The target is a bacterial acylphosphatase, a small enzyme that hydrolyses acyl phosphates. Its site for this antibody Fv spans a helical face, the neighbouring strands and the N-terminal segment.

Target: MNEHNIHRLHVHVEGMVQGVGFRYFVLRSAQKLGLTGWVRNRYDGRVEVMAEGTLTSLNRLLQELRRGPQSSEVWNVDYQFEDARGDFERFSVLSTG

Starting Fv: VH: QVQLQESGPGLVKPSETLSLTCTVSGFSLKYFDAHWVRQAPGKGLEWLGVIDSNGTTLYNTPFTSRLTISVDTSKNQFSLKLSSVTAADTAVYYCARDIMSGLDHWGQGTLVTVSS VL: EIVLTQSPDFQSVTPKEKVTITCRASQSVQSFLHWYQQKPDQSPKLLIKHASTLESGIPSRFSGSGSGTDFTLTINSLEAEDAATYYCQQWTGGTLTFGQGTKLEIK

Here is the predicted structure of the unmutated complex.
């Protein structure tokens, strides 16, 4: 039994999601939710998120990702839950990849 | 040894607030998300909401204006308050915990009847 | 909101028969679909997690399959104690939802 009960969420967000403040929106949401991990733009136009925390906070993040910031238009949120590895000390914005 | 137990009044008057507590043992609410689910007599399961150890909540959409879930990790208890109840809120109320998004342990349930 | 629709609503079955219950999601839930058994006057019990993974302690006659929108719970060689109501459940849209339930009775 995992007494910490933290999980990992890996997400790709498709839509009009780059150049609209999406990464800052994700950073602020993750910080408010106490999540660790990162967000980055992808060269193919998607936004990629990796987050660790409780299932409740991760699902709240999913709700926020489906909505996005005011200037965005989210078409699809592709995600996977995984076992947490505890790799992250904070939530960061990473370079485009 | 994992156990969850619902407690609270079995009868609530219309327009009042339904209040329940779930006391857990065999695990710590510091490490697990905790859920409330209800079931009206003869009906299916209806998820109400969830809370994590940080106090972050998610509520099912119909209940966002009436539902408050809170947690006291030092007492290994979490609670539900549902305001402005009607007969439609008559149900067996379950608390449950999740692991990997499945609800692996449930309380025995407590019937709450909303009646004049 | 992701609606889960089960089929059938009710089935009367003979012991030793194979039983199949389906769950259809209104939009893809990938593999994040779980199955529960609820016997009369009891709390639900988790049977299968993530579409196909049998929960510890559940008999091997239970199995699950599917992905995306169409999922199946199978009970191979039904036993009398399997008379119960079965629910599917997902948690992928921020809110957790259950199917309406499938009641199995023994002939």
């Amino acid at each position: 039994m995992n007494e910490h009960n933290i999980h990992r969420l890996h997400v790709h967000v498709e839509g009009m999601v780059q150049g609209v403040g999406f990464r800052y929106f994700v950073l602020r949401s993750a910080q408010k939710l106490g999540l660790t991990g990162w967000v980055r733009n992808r060269y193919d136009g998607r936004v990629e998120v990796m987050a660790e925390g409780t299932l409740t906070s991760l699902n709240r993040l999913l709700q926020e990702l489906r909505r996005g910031p005011q200037s965005s238009e989210v078409w699809n949120v592709d995600y996977q839950f995984e076992d947490a590895r505890g790799d992250f000390e904070r939530f960061s914005v990473l370079s485009t990849g | 040894q994992v156990q969850l137990q619902e407690s609270g009044p079995g009868l609530v008057k219309p327009s009042e607030t339904l209040s329940l507590t779930c006391t857990v043992s065999g695990f710590s609410l510091k490490y697990f998300d905790a859920h409330w689910v209800r079931q009206a007599p003869g009906k299916g399961l209806e998820w109400l909401g969830v809370i994590d150890s940080n106090g972050t909540t998610l509520y099912n959409t119909p209940f966002t204006s009436r539902l408050t879930i809170s947690v006291d990790t030092s007492k290994n208890q979490f609670s539900l308050k549902l305001s402005s109840v009607t007969a439609a809120d008559t149900a067996v109320y379950y608390c449950a915990r999740d692991i990997m998004s499945g609800l692996d342990h449930w309380g025995q349930g407590t019937l709450v009847t909303v009646s004049s | 909101e992701i609606v889960l629709t089960q089929s059938p609503d009710f089935q009367s079955v003979t012991p030793k028969e194979k039983v199949t219950i389906t769950c259809r999601a209104s939009q893809s839930v990938q593999s994040f679909l779980h199955w529960y058994q609820q016997k009369p006057d009891q709390s639900p019990k988790l049977l299968i997690k993530h579409a196909s993974t049998l929960e510890s302690g559940i008999p091997s006659r239970f199995s699950g399959s599917g992905s995306g929108t169409d999922f199946t719970l199978t009970i191979n060689s039904l036993e009398a104690e399997d008379a119960a109501t079965y629910y599917c459940q997902q948690w992928t849209g921020g809110t957790l939802t259950f199917g309406q339930g499938t009641k199995l009775e023994i002939k």

All structures and binding effects described here are computed, not measured. Numbering runs sequentially along each chain and follows no antibody scheme. Binder residues carry VH or VL, and the others belong to the target. Each mutant is compared with its parent, the best design so far.

At the start, VH D33 and VH D52 hydrogen-bond to a hydroxyl-rich patch formed by target T54, T56 and S57. VL W91 lies against L55, T56 and N59, VL T92 and VL F32 meet Y79 and F81, and VH Y31 and VH M100 reach N5 and H7.

The mutant with VH G102R is a weaker predicted binder than the parent. This CDR-H3 glycine has no lasting contact with the target, and the arginine mutant cannot be placed reliably. The contacts offer no explanation, though the loop may lack room for a long side chain.

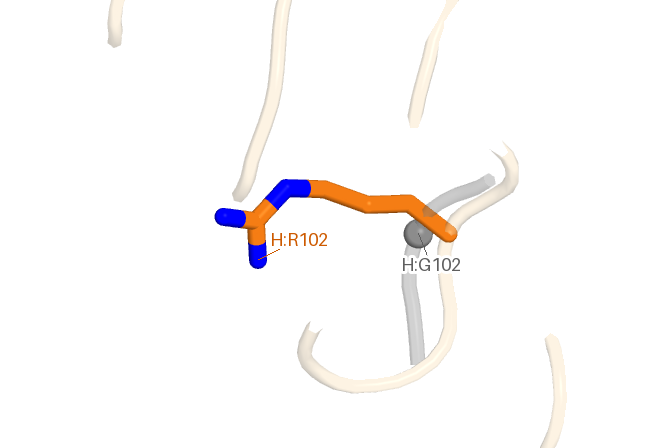
VH G102R, with no target residue near enough to draw; close-ups show the old side chain in gray, the new in orange and target residues in blue. These views use one predicted model apiece and draw its polar contacts as dashes; the text follows the consensus of the predictions, so the two can differ.

VH D33H+S101Y greatly weakens predicted binding. The aspartate hydrogen-bonds to both the backbone and the side chain of T56, whereas the serine only grazes L55. No dependable complex emerges for the mutant. Histidine probably cannot reproduce the carboxylate's geometry, but the tyrosine's bulk may contribute.

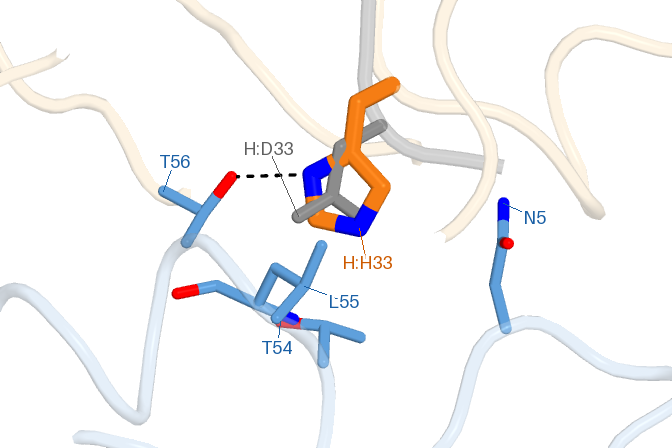
VH D33H beside target N5, T54, L55 and T56.

For VH D52L+R97W, predicted affinity is severely compromised. VH D52 bonds to T54 and S57, which a leucine side chain cannot do. VH R97 has no steady target partner but may support the base of CDR-H3. The mutant's binding mode is uncertain, and either change could be responsible.

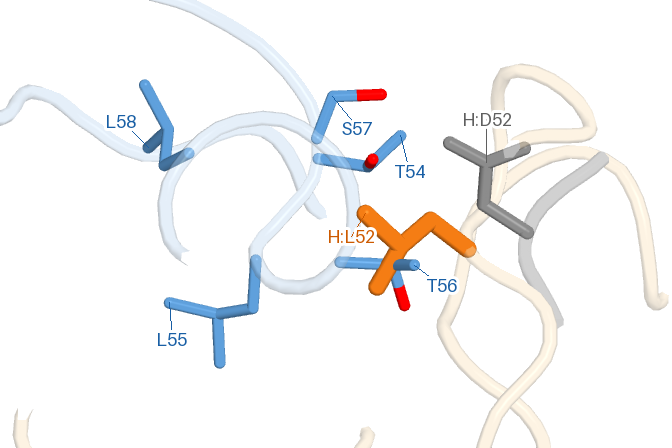
VH D52L, laid onto the parent's pose, with target T54, T56 and S57.

VH T56I+VL T92I is predicted to enhance affinity, and both changes are carried forward. VH T56 only brushes the target, while isoleucine settles against L33. VL T92 hydrogen-bonds to Y79; its replacement gives up that bonding and lies against both Y79 and F81. Nonpolar contact plausibly outweighs the loss, although neither change is tested alone.

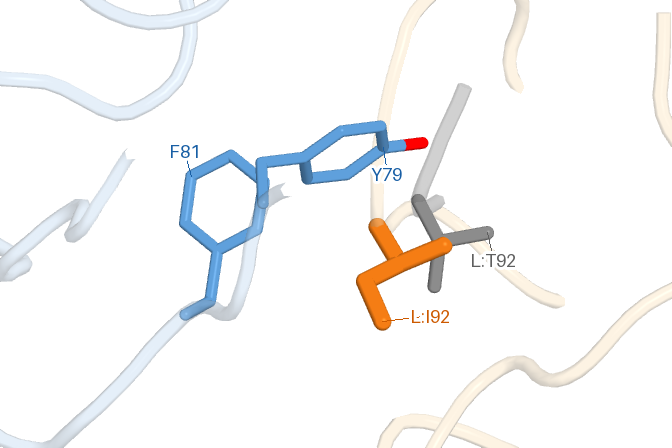
VL T92I with target Y79 and F81, the earlier binder laid onto the new pose.

The VH L58Y+S101F mutant is expected to associate less readily than the parent. Leucine rests on N59 and R60; tyrosine keeps R60 and reaches Q63 with a hydrogen bond. Phenylalanine covers L55 and F81, where serine hardly made contact, and VL Q30 moves its bond from the backbone of F81 to that of Y79. These contacts do not explain the decline, though the larger rings may strain the fit.

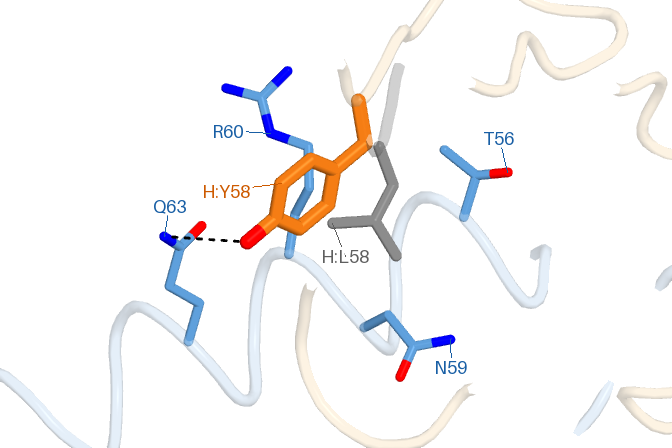
VH L58Y among target T56, N59, R60 and Q63.

With VL Q30I+F32L, the Fv is a far weaker predicted binder. In the parent, the glutamine lies along Q80 and bonds to the backbone of F81, whose ring meets VL F32. The mutant yields no trustworthy placement. Removing a polar tether and an aromatic partner together probably loosens the hold on this strand.

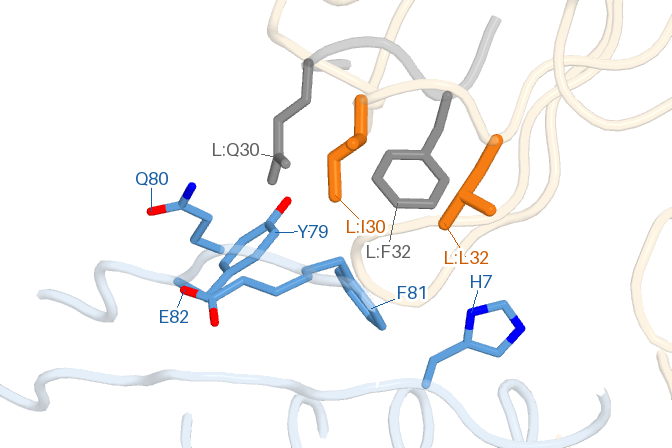
VL Q30I+F32L near target H7, Y79, Q80 and F81.

VH Y31N+VL Q30S weakens modelled binding. Asparagine exchanges the tyrosine's contact with E3 and H4 for a hydrogen bond to N2, and VH I99 picks up H4. Serine keeps none of the glutamine's hold on Q80 and F81. It seems too short to reach the strand, but this pair alone cannot assign the loss.

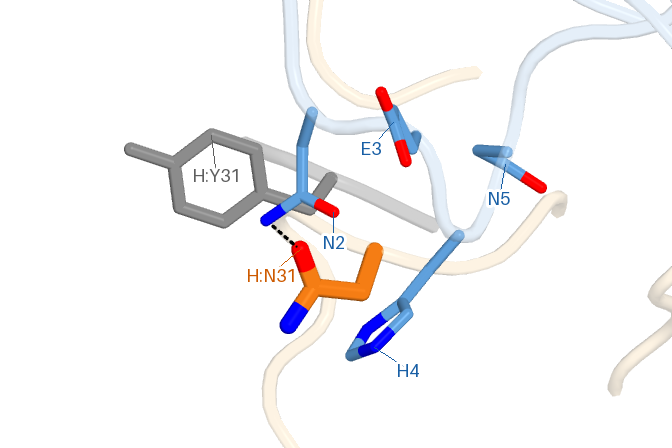
VH Y31N with target N2, E3, H4 and N5.

Predicted affinity for VH I56Q+M100I is sharply reduced. Glutamine leaves L33 to hydrogen-bond with R60, and VH L58 loses N59. The new VH I100 retains methionine's contact with H7 and adds L55 and F81. Uncovering L33 may be costly, as may placing a β-branched residue in CDR-H3.

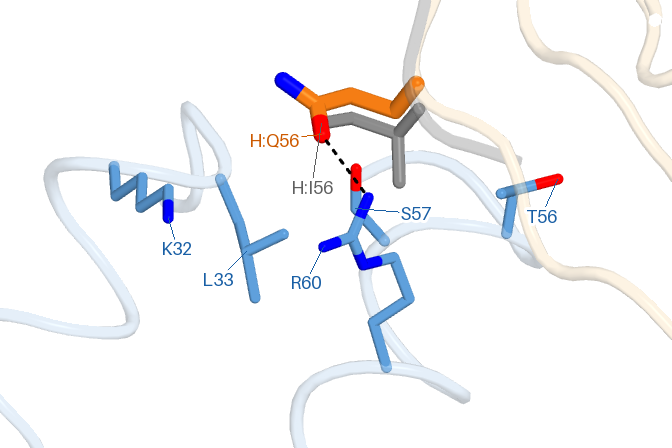
VH I56Q with target K32, L33, T56, S57 and R60.

VH I56T+M100L is computed to be affinity-reducing. The restored threonine again only skims L33, T56 and S57, while leucine extends methionine's contact from H7 to H4 and N5. This fits a preference for nonpolar cover over L33, but both mutants that remove VH I56 also replace VH M100, so the effects remain entangled.

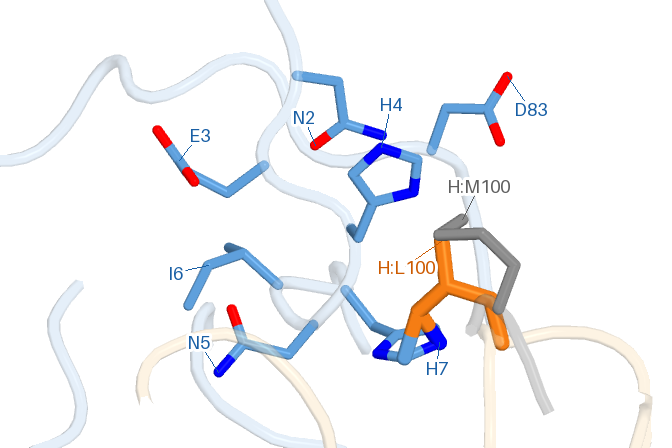
VH M100L beside target H4, N5 and H7 and their neighbours.

The VH L103D+VL Q30R mutant is predicted to associate more readily and becomes the parent. Arginine trades the glutamine's contacts with Q80 and F81 for a bond to the backbone of Y79, a role suited to a long hydrogen-bond donor. Neither residue at VH 103 engages the target steadily. Elsewhere, VH M100 gains L55, VL W91 shifts from T56 to F81 and VH L58 shifts from N59 to T56. The benefit may come from this reseating, which either change could cause.

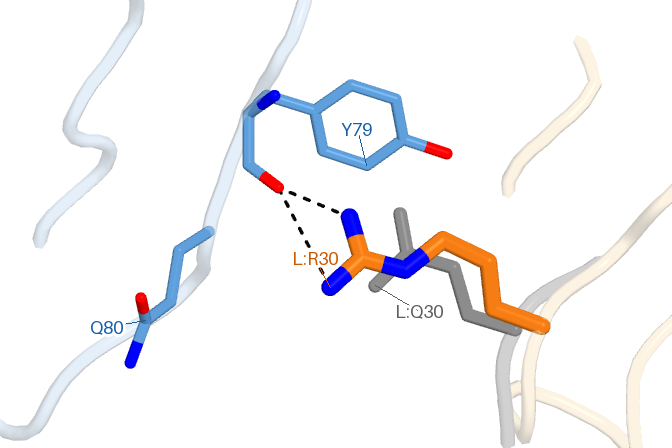
VL Q30R with target Y79 and Q80, the earlier binder laid onto the new pose.

The mutant carrying VH D98R+S101D is a much weaker predicted binder. VH D98 hydrogen-bonds to N5, whereas arginine makes only glancing contact with N2, H4 and N5. The new aspartate bonds to H7, which serine merely brushed, but VL W91 loses F81 and VL G94 loses its backbone bond to Q63. Both the broken N5 bond and a charge near nonpolar L55 are plausible costs.

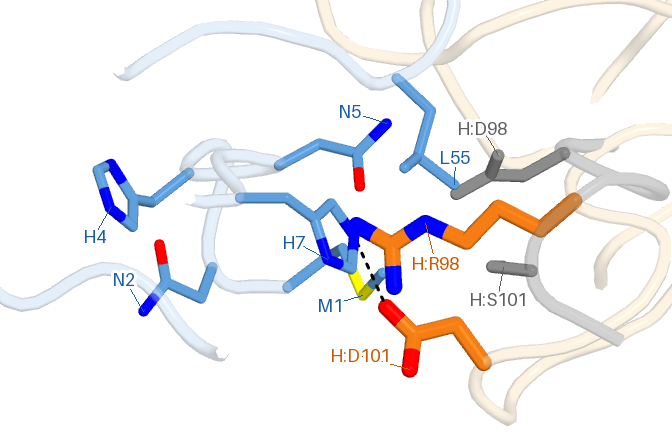
VH D98R+S101D with target N2, H4, N5, H7 and L55.

VH S101T+VL R30Q strongly weakens computed binding. Threonine, like serine, scarcely meets L55. Glutamine returns to Q80 and F81, giving up the Y79 bond. Across the interface, VH D33 loses its bond to the T56 backbone and VH D52 sits less closely against T54, suggesting that the changes shift the whole Fv.

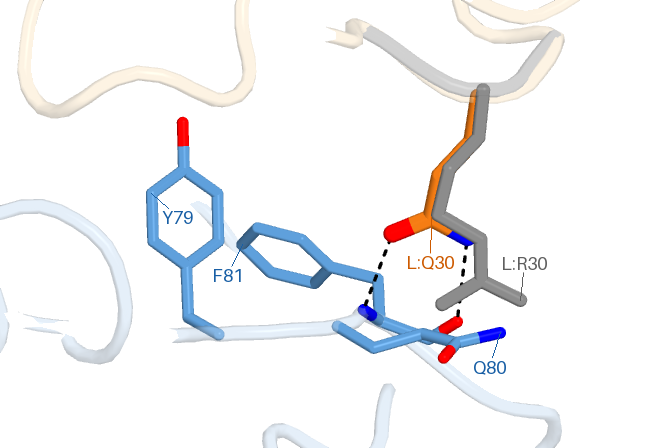
VL R30Q with target Y79, Q80 and F81, the parent laid onto the new pose.

For VH Y31N alone, predicted affinity is essentially unaltered, and the parent is retained. Side-chain contact moves from E3 to N2, while the residue's backbone still bonds to N5, an interaction that needs no ring. This points to VL Q30S as the likelier liability in the earlier pairing, although the parent was different.

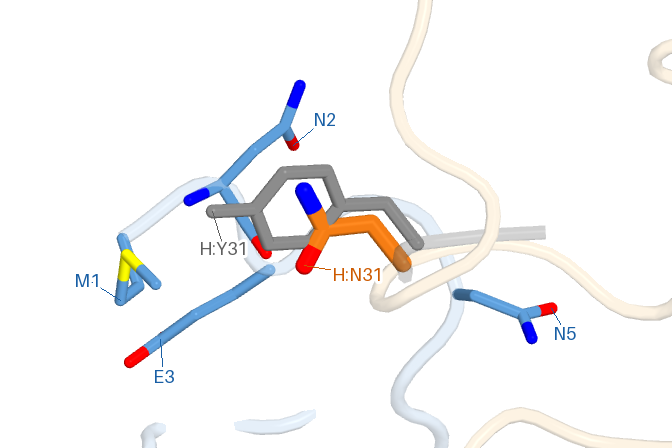
VH Y31N with target M1, N2, E3 and N5.

VH D33F is modelled as strongly affinity-reducing. Phenylalanine cannot replace the aspartate's hydrogen bonds to T56, and no reliable binding mode is found. Here the change stands alone, so the loss belongs to this position, which appears to need a compact acceptor.

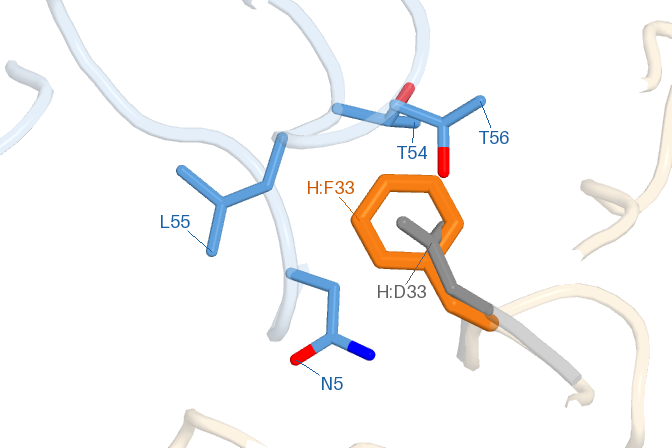
VH D33F, laid onto the parent's pose, with target N5, T54, L55 and T56.

The VH G102A+VL R30S mutant is expected to associate far less readily. Serine loses the arginine's bond to Y79 and finds no lasting partner, while VL W91 slips from F81 back to T56 and N59. Neither glycine nor alanine at VH 102 holds the target. Insufficient reach at VL 30 is a likely cause, though even a methyl group might disturb CDR-H3.

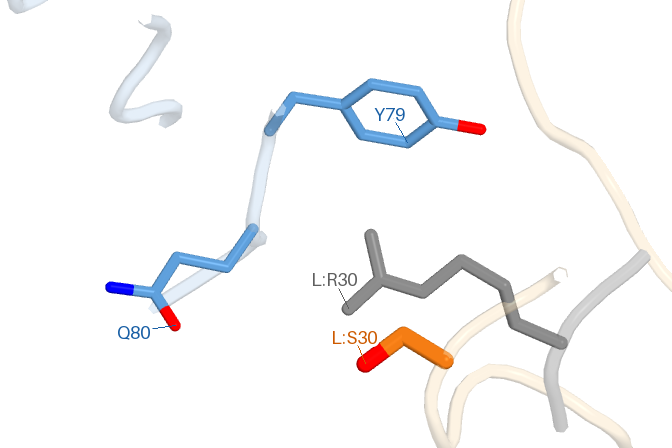
VL R30S beside target Y79 and Q80.

With VH D52G+T57D, the Fv is a far poorer predicted binder. Glycine forfeits the bonds to T54 and S57 and only grazes T56. The new VH D57 keeps threonine's backbone bond to R60 and adds a salt bridge, while VH S53 and VH N54 gain hydrogen bonds. These additions apparently cannot replace the carboxylate at VH 52, although that change is not isolated.

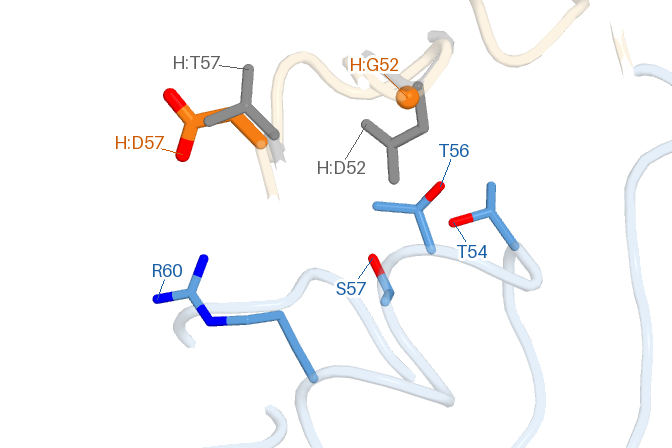
VH D52G+T57D with target T54, T56, S57 and R60.

VH L29G improves predicted binding and is kept. Neither leucine nor glycine makes sustained contact with the target, so the effect is presumably indirect. Nearby VH Y31 now rests against N5, and VL W91 gains a backbone hydrogen bond to N59. Glycine may let CDR-H1 adopt a better-fitting shape.

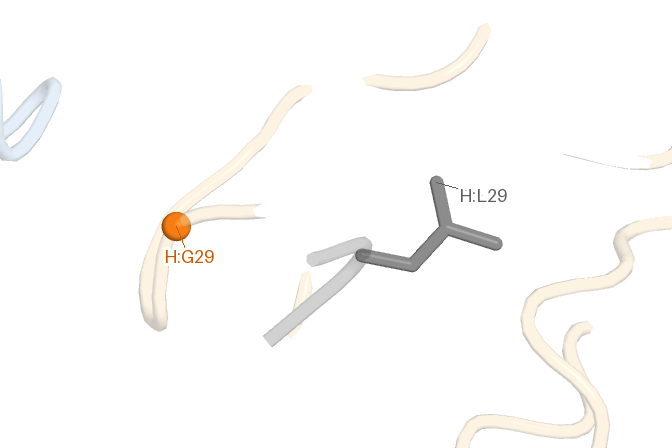
VH L29G, the earlier binder laid onto the new pose, with no target residue near enough to draw.

The best design overall combines VH L29G+T56I+L103D with VL Q30R+T92I. It is predicted to bind far better than the starting Fv, and its interface is modelled with confidence.

Final Fv: VH: QVQLQESGPGLVKPSETLSLTCTVSGFSGKYFDAHWVRQAPGKGLEWLGVIDSNGITLYNTPFTSRLTISVDTSKNQFSLKLSSVTAADTAVYYCARDIMSGDDHWGQGTLVTVSS VL: EIVLTQSPDFQSVTPKEKVTITCRASQSVRSFLHWYQQKPDQSPKLLIKHASTLESGIPSRFSGSGSGTDFTLTINSLEAEDAATYYCQQWIGGTLTFGQGTKLEIK

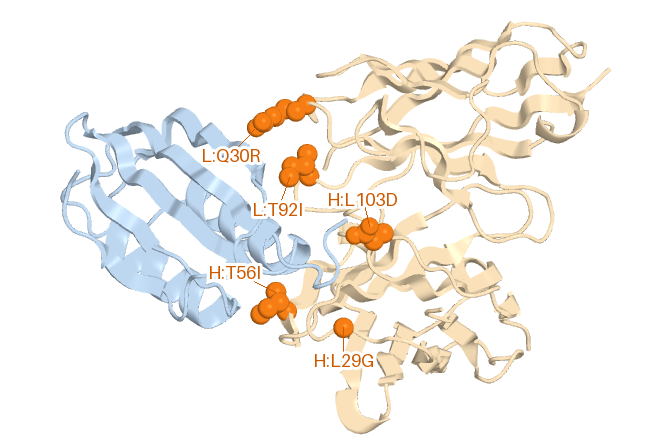
The final complex, with the target in pale blue, the binder in pale orange and side chains that differ from the start as orange spheres.

The predictions favor a polar centre with nonpolar flanks. At the centre, target T54, T56 and S57 call for compact hydrogen-bond acceptors, supplied by VH D33 and VH D52, with the most direct evidence for VH D33. On one flank, L55, Y79 and F81 suit the aromatic and aliphatic side chains of VL F32, VL W91, VL I92 and VH M100. On the other, L33 suits VH I56. At the rim, the favored arrangement has a long donor, VL R30, reaching the Y79 backbone and VH D98 bonding to N5, while VH 31 tolerates asparagine in the parent where it is tested alone. Away from direct contact, it keeps glycine at VH 29 and VH 102, along with VH D103, whose own contribution is unresolved.

The predictions discourage replacing the central aspartates, shortening VL 30 to serine or making VH 56 polar. Every mutant that enlarges VH S101 or VH G102 also fares worse. Most of these cautions rest on paired changes, but together they suggest that extra contacts at the edge seldom repay a disturbed fit at the centre.